Q: The target is sigma 54 modulation protein / S30EA ribosomal protein from Gammaproteobacteria, possibly a single domain of it.

Target sequence: MHLQINPAQGVTVSEALEGHLRQRLETIERRFGDQLTRIEAYFTDVNGPKGGVNKQCKLEARPRGLDPVAAEHLSENAYDAASGAADRLEKVLDKRFGKLESRS

Starting nanobody, numbered sequentially along the chain: DVQLVESGGGVVQPGGSLRLSCVASGYDFDNVGFGWYRQAPGKEREKVAHIYGEITTTYADSAKGRFTISRDESKNTVYLQMNSLRPEDTAAYYCRAVEFYTERSYWGQGTLVTVSS

This is the structural model for those sequences.
């Protein structure tokens, strides 16, 4: 499957942040990669410079021949937002495809 | 404080193979990505390959199909297997570590690869 990172709003998507996201998606690729064409990622700073829990990562998975599914997570930093979104996306895909072995 | 030591460079004939090693210390596996870069004389340093986690790899177009990046966590070592070497692969090869969250880069001292008859 292919990862597409869309233009971010208020978040710089560095090579390191991209690498972190790719690492966190390894389980999804292993379990569902043959069933997905791509995952699209969106990073947004929802509160700007105010700080706190303000970084959002949204992940949208594109199954072959099926409607997209999505998950998102909001956190204090973009790395944790990516991790949380990836974890939630795995759960959504597990329900969508009914895999038995992915219980966390 | 990530520290990186490259080895495995040398002189090889066209079509030959080399395996570069990068021994890393001072890092947490889940918080660091690794890559190999190269710099030929008079050229800018360029990406060859990156590895994130266990299986996530990316390659420059010039390396695809000929080079393989891999890692052995038990030895804290990142490898670059280079096959079908060409004279244009002649360069100093550098290991890079990027810490997530801080986005700091660490570089090794480099190992020289020369591909010539």
């Amino acid at each position: 499957m292919h990862l597409q990172i869309n233009p971010a709003q208020g978040v710089t998507v560095s090579e390191a942040l991209e690498g972190h996201l790719r690492q966190r998606l390894e389980t999804i690729e292993r379990r569902f990669g043959d069933q997905l064409t791509r995952i699209e990622a969106y990073f947004t700073d929802v509160n700007g410079p105010k700080g706190g829990v303000n970084k959002q990562c949204k992940l949208e998975a594109r199954p072959r021949g099926l409607d997209p599914v999505a998950a998102e997570h909001l956190s204090e930093n973009a790395y944790d937002a990516a991790s949380g979104a990836a974890d939630r996306l795995e759960k959504v895909l597990d329900k969508r495809f009914g895999k038995l072995e992915s219980r966390s | 404080d990530v520290q990186l030591v490259e080895s495995g460079g040398g002189v090889v004939q066209p079509g030959g193979s080399l395996r570069l090693s990068c021994v890393a210390s001072g890092y947490d596996f889940d918080n660091v990505g690794f890559g190999w870069y190269r710099q030929a004389p008079g050229k800018e340093r360029e990406k060859v390959a990156h590895i994130y986690g266990e299986i996530t790899t990316t390659y420059a177009d010039s390396a695809k199909g000929r080079f393989t990046i891999s890692r052995d966590e038990s030895k804290n070592t990142v490898y670059l297997q280079m096959n079908s070497l060409r004279p244009e692969d002649t360069a100093a090869y550098y290991c890079r570590a990027v810490e997530f969250y801080t986005e700091r880069s660490y570089w090794g001292q480099g190992t020289l690869v020369t591909v010539s008859s």

A: Every structure and binding outcome here comes from prediction, and none has been measured.

Q: Following Y52F in the binder's CDR2, how does binding compare with the reference, the starting design?

A: It is predicted to bind comparably, so the reference stays. The tyrosine rests against the target's helical G19, and phenylalanine does the same. Glycine leaves an exposed patch of helix that a flat ring can cover, and the hydroxyl seems dispensable in this design.

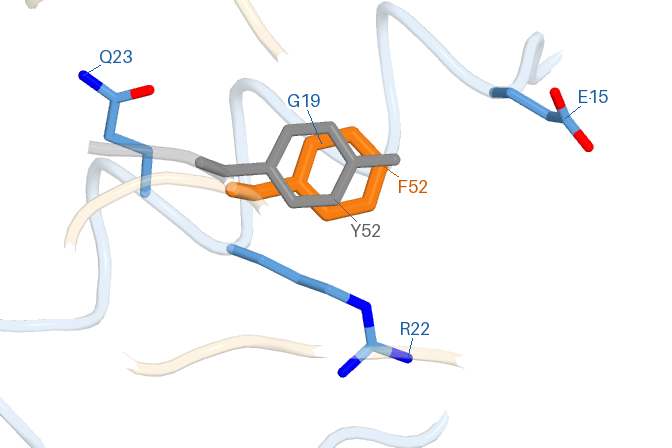
Y52F near target E15, G19, R22 and Q23, with the old side chain in gray, the new one in orange and target residues in blue. Only one of the repeated predictions is pictured each time, with dashes for its possible hydrogen bonds; some don't hold up in repeat predictions, and the text doesn't count them.

Q: Is H50K, also in CDR2, likely to gain or lose affinity?

A: Likely neither. The histidine hydrogen-bonds to the target's E15, while lysine lies against that glutamate and forms a salt bridge. Trading one polar interaction for another brings no predicted advantage, so histidine stays.

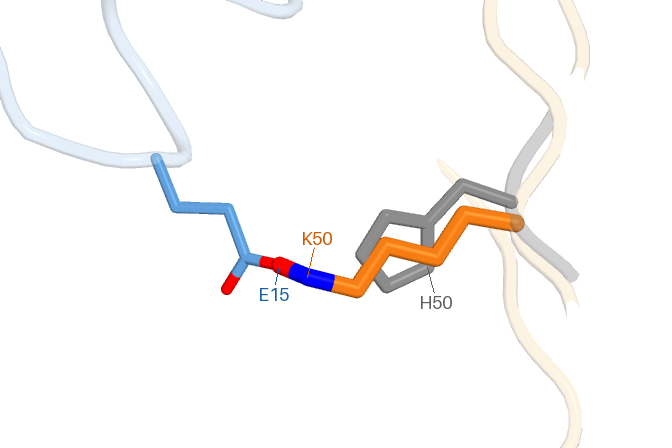
H50K beside target E15.

Q: Is G53P in CDR2 something I'd regret ordering?

A: Probably; predicted binding gets far worse. The glycine's backbone hydrogen-bonds to the target's Q23, and the proline mutant cannot be placed reliably on the target. Proline restricts the backbone and adds bulk, either of which could disturb this close approach.

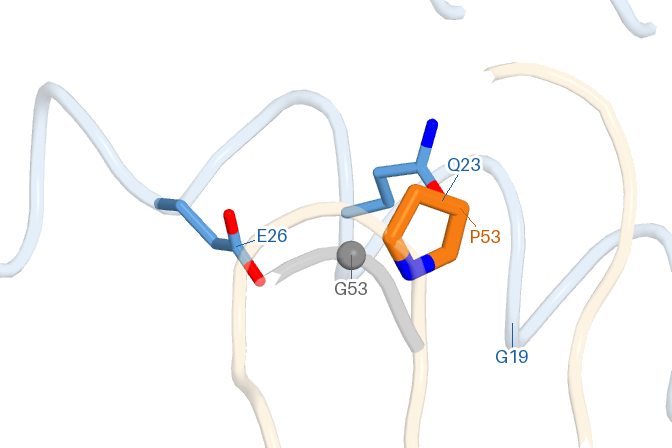
G53P laid onto the reference pose, near target G19, Q23 and E26.

Q: I'm thinking about E103T in CDR3. Worth it?

A: Probably not; binding is predicted to fall. The glutamate hydrogen-bonds to the target's S14 and Y79 and nestles against A16 and Y79. With threonine, the binding mode becomes uncertain. It is polar too, but is uncharged and may be too short to reach those hydroxyls.

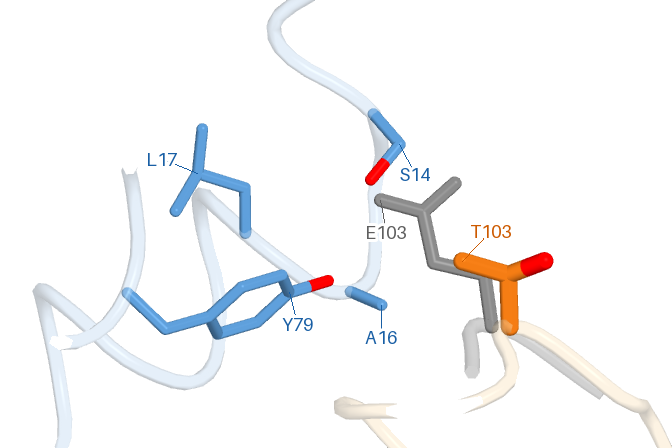
E103T superimposed on the reference pose, with target S14, A16, L17 and Y79.

Q: After Y52L, how does the binder compare with the reference?

A: It is predicted to bind worse. The ring covering the target's G19 is gone, and no dependable pose emerges. Since phenylalanine is tolerated, hydrophobicity alone appears insufficient, and a flat shape may matter.

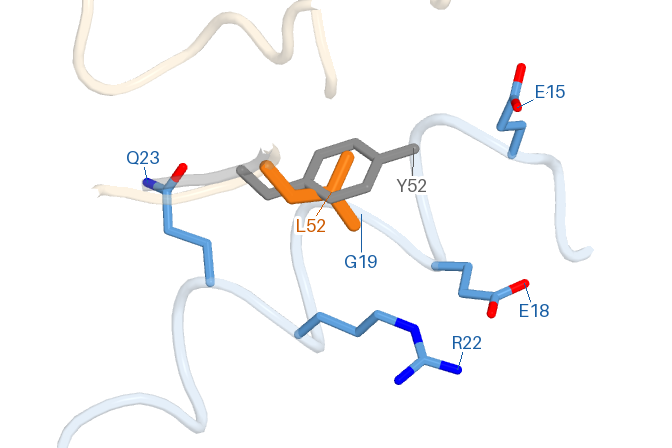
Y52L placed on the reference pose, near target E15, E18, G19, R22 and Q23.

Q: Would Y52I gain or lose affinity?

A: It is likely to lose affinity. The tyrosine's contact with the target's G19 again gives way to an uncertain complex. Isoleucine branches close to the backbone and is probably a poor substitute for an aromatic face.

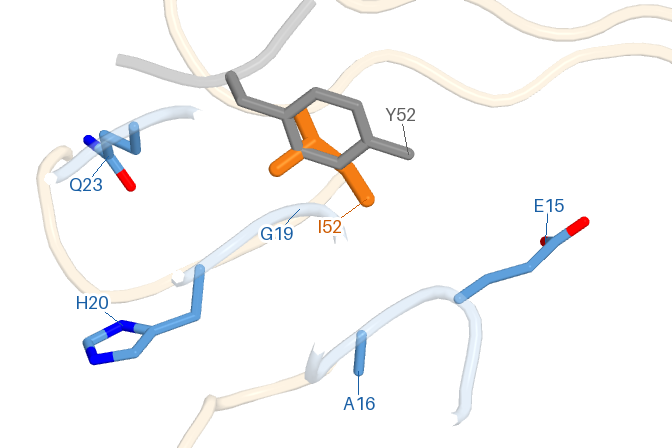
Y52I with target E15, A16, G19, H20 and Q23.

Q: Would I regret F100I in CDR3?

A: Probably, as the modelled binding weakens. The phenylalanine sits among the target's A16, G19, H20 and Y79, whereas the isoleucine mutant has no well-defined placement. A smaller aliphatic side chain presumably cannot span the surface between those small residues and the target's rings.

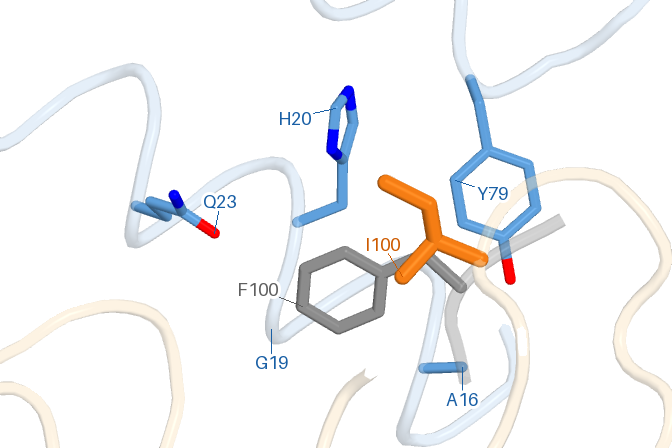
F100I among target A16, G19, H20, Q23 and Y79.

Q: Is Y101P, next along CDR3, worth making?

A: Probably not; a large drop in binding is predicted. The tyrosine lies against the target's N77, Y79 and D80 and hydrogen-bonds to D80. Proline leaves the pose unresolved. It removes both the aromatic ring and the hydroxyl, and it may also distort the loop.

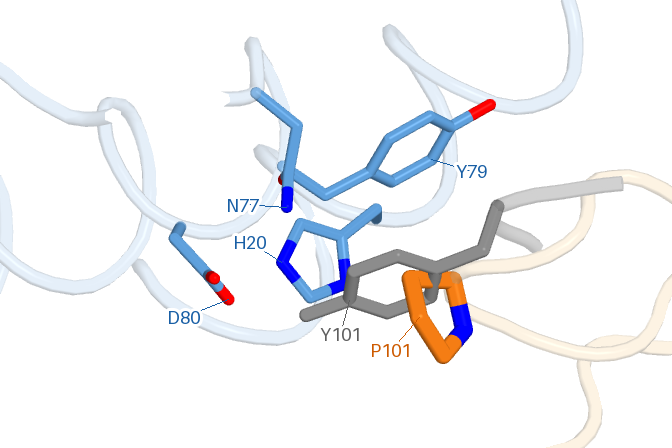
Y101P near target H20, N77, Y79 and D80.

Q: How does the E103I mutant compare with the reference?

A: It is predicted to bind far worse, and no trustworthy complex forms. Isoleucine's side chain cannot make the glutamate's hydrogen bonds to the target's S14 and Y79. Together with the milder loss for threonine, this suggests that the site needs both polarity and reach.

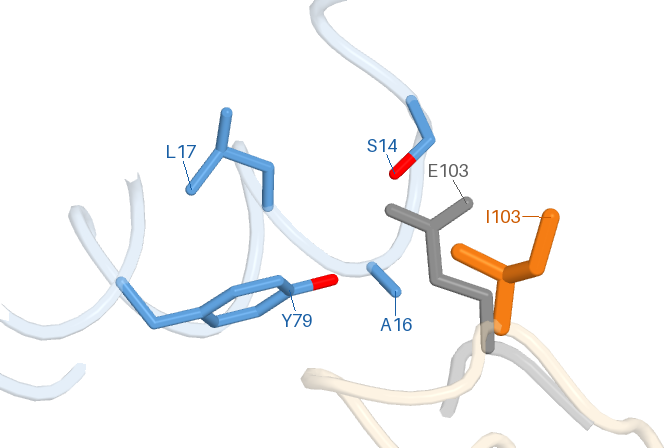
E103I overlaid on the reference pose, with target S14, A16, L17 and Y79.

Q: Should Y101N raise or lower affinity?

A: It is expected to lower it. Asparagine can donate a hydrogen bond, but it is much shorter than tyrosine and has no ring to lay against the target's Y79. That may be why its position on the target is unclear, though the specific contacts lost cannot be identified.

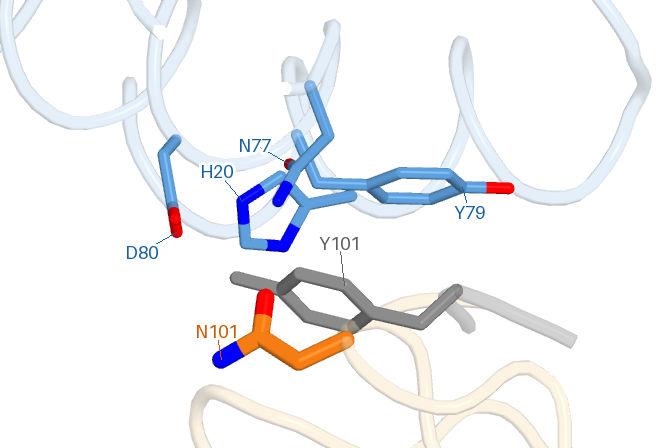
Y101N beside target H20, N77, Y79 and D80.

Q: Is S105E in CDR3 a substitution I'd regret?

A: No, it improves predicted binding, and this mutant becomes the reference. Neither the serine nor the glutamate touches the target consistently, so direct contacts don't explain the gain. An effect on loop shape or overall charge is possible, but speculative.

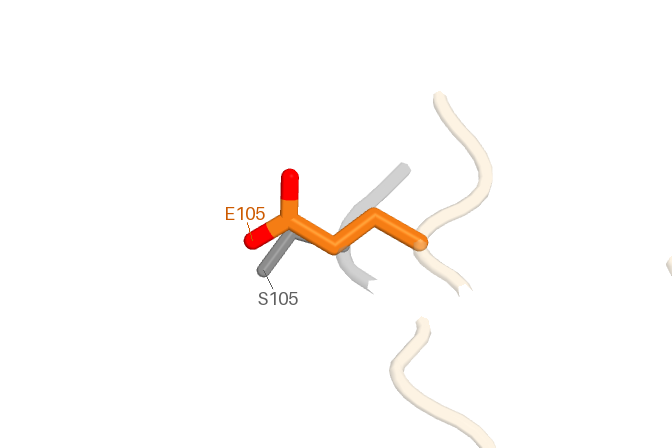
S105E, with no target residue close enough to be drawn.

Q: With S105E in place, is I55V in CDR2 worth it?

A: Not for binding; little change is expected, and isoleucine stays. Both residues lean on the target's E26 and hydrogen-bond to it through their backbone, so the extra methyl group seems to add little. Elsewhere, the binder's V98 comes into contact with the target's A16, without a net benefit.

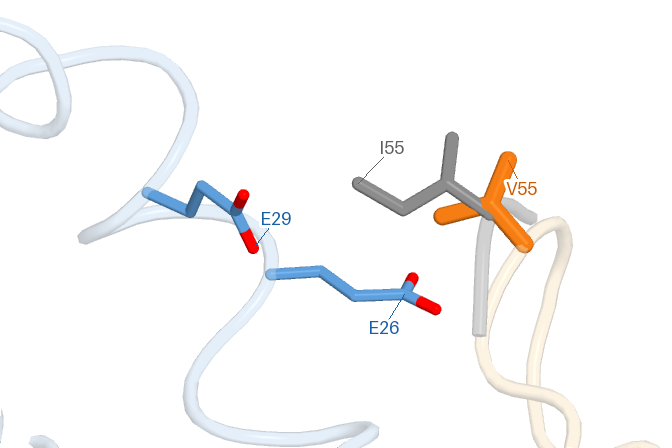
I55V near target E26 and E29.

Q: Following G53L, where does the binder stand against the reference?

A: It is predicted to bind worse. Glycine offers a backbone hydrogen bond to the target's Q23, but the leucine mutant has no convincing pose. With proline also unfavorable, the position probably needs glycine's small size or its backbone freedom.

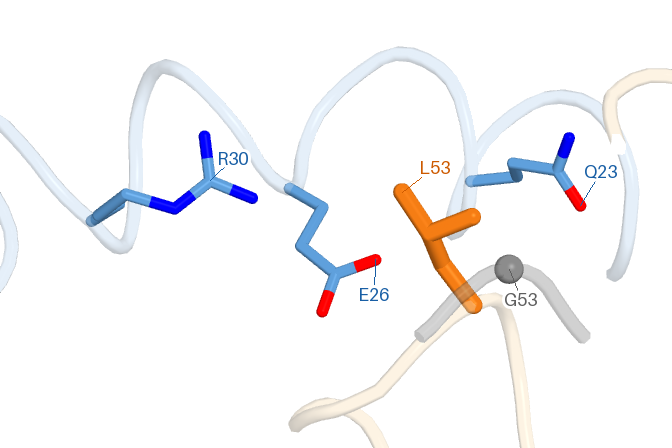
G53L with target Q23, E26 and R30.

Q: Is Y52T likely to gain or lose affinity?

A: Likely to lose it. In the current reference, the tyrosine hydrogen-bonds to the target's E15 as well as covering G19. Threonine still touches G19 and hydrogen-bonds to its backbone, but the bond to E15 disappears, as does the one from the binder's H50. The new bond apparently cannot make up for those losses and the missing ring.

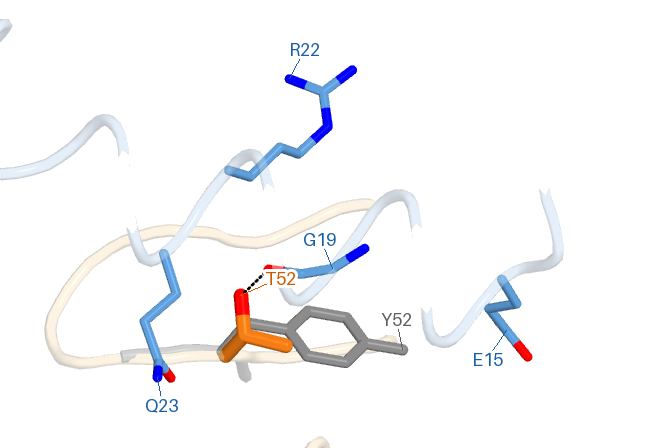
Y52T near target E15, G19, R22 and Q23.

Q: Would I regret Y52L on the S105E background?

A: Probably; here the predicted loss is large. Leucine has neither the hydroxyl that reaches the target's E15 nor the flat face that covers G19, and the pose is again unreliable. Every non-aromatic replacement so far at this position fares worse than tyrosine.

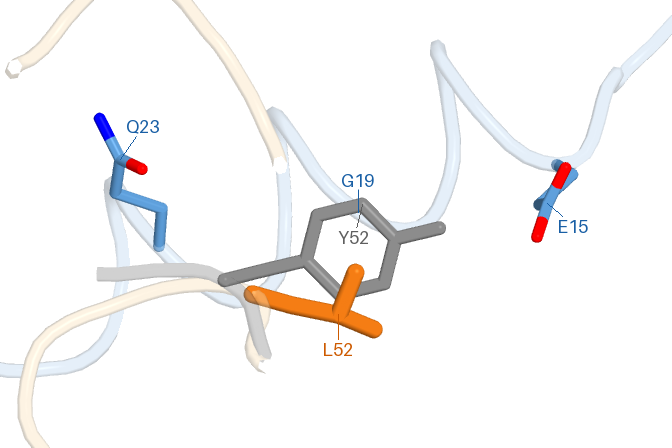
Y52L laid onto the reference pose, with target E15, G19 and Q23.

Q: I'm considering Y101F. Worth it?

A: Probably not; weaker binding is predicted. Phenylalanine keeps the ring but lacks the hydroxyl that can bond to the target's D80, and the complex becomes uncertain. This isolates the hydroxyl as important, while the asparagine result suggests that it must be held at the right distance.

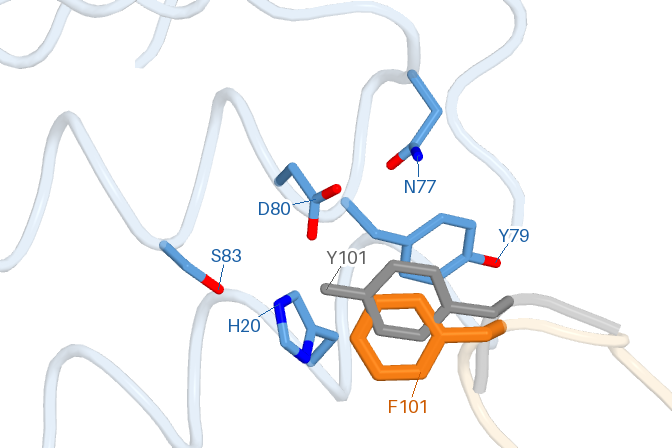
Y101F beside target H20, N77, Y79, D80 and S83.

Q: With I55F, how does the binder compare with the reference?

A: It is predicted to bind better, and becomes the new reference, carrying S105E/I55F. Phenylalanine preserves the backbone hydrogen bond and the contact with the target's E26, and extends to E29. Long charged side chains have nonpolar stems, and the larger ring plausibly covers more of them than isoleucine or valine can.

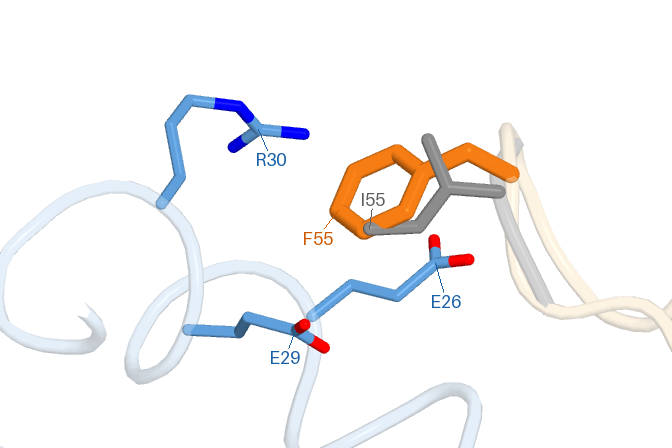
I55F near target E26, E29 and R30.

Q: Does D30N in CDR1 stand to gain or lose affinity?

A: Likely neither, so aspartate stays. Both residues hydrogen-bond to the target's Q23 through their backbone, which probably explains why removing the side chain's charge matters so little.

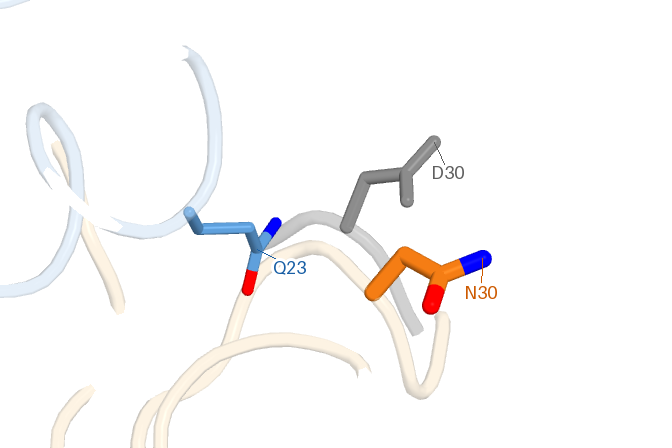
D30N beside target Q23.

Q: Is G33F in CDR1 something I'd regret ordering?

A: No, it greatly improves predicted binding and is kept. The glycine makes no lasting contact with the target, whereas phenylalanine presses against E15. The surrounding interface also shifts. The binder's Y52 gains contact with the target's R22 and a backbone hydrogen bond to Q23, and the binder's T56 settles against the target's E26.

Meanwhile, the binder's H50 and Y52 lose their hydrogen bonds to E15, and its D30 loses the backbone bond to Q23. The ring may fill an empty space and seat the loops better, but the gain cannot be assigned to its own contact alone.

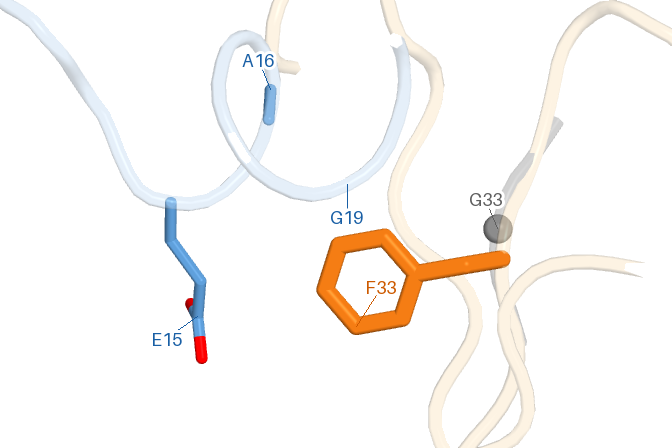
G33F with target E15, A16 and G19.

Q: Which design is best overall?

A: The G33F/I55F/S105E mutant, which is predicted to bind far better than the start and has a confidently modelled interface.

Its sequence: DVQLVESGGGVVQPGGSLRLSCVASGYDFDNVFFGWYRQAPGKEREKVAHIYGEFTTTYADSAKGRFTISRDESKNTVYLQMNSLRPEDTAAYYCRAVEFYTEREYWGQGTLVTVSS

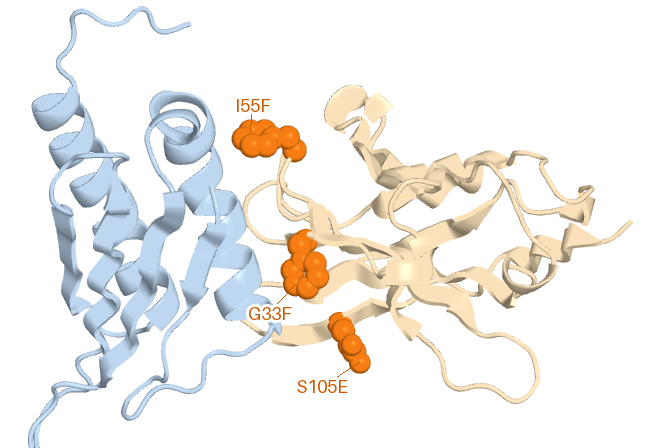
The whole final complex, with the target in pale blue, the binder in pale orange and the side chains that differ from the start as orange spheres.

Q: What does this target want from a binder?

A: The predictions favor aromatic rings along the target helix running from E15 to R30. The binder's F33 meets the target's E15, Y52 covers G19 and R22, and F55 lies across E26, E29 and R30. The binder's F100 bridges the target's A16, G19, H20 and Q23 to Y79.

They also favor polar groups with enough reach: the binder's Y101 for the target's D80, and its E103 for the target's S14 and Y79. The binder's backbone bonds to the target's Q23 through positions 29, 32 and 52, and to E26 through positions 54 to 56. Salt bridges join binder R96 to target E15 and binder E54 to target R30, although E54 also sits near the like-charged E26, and neither bridge is tested by substitution. The binder's E105 is favored for reasons the contacts leave open.

The changes predicted to hurt, and so best avoided, are non-aromatic residues at binder positions 52 and 100, bulk or proline in place of G53, loss of the hydroxyl or ring at 101, and shorter or nonpolar side chains at 103.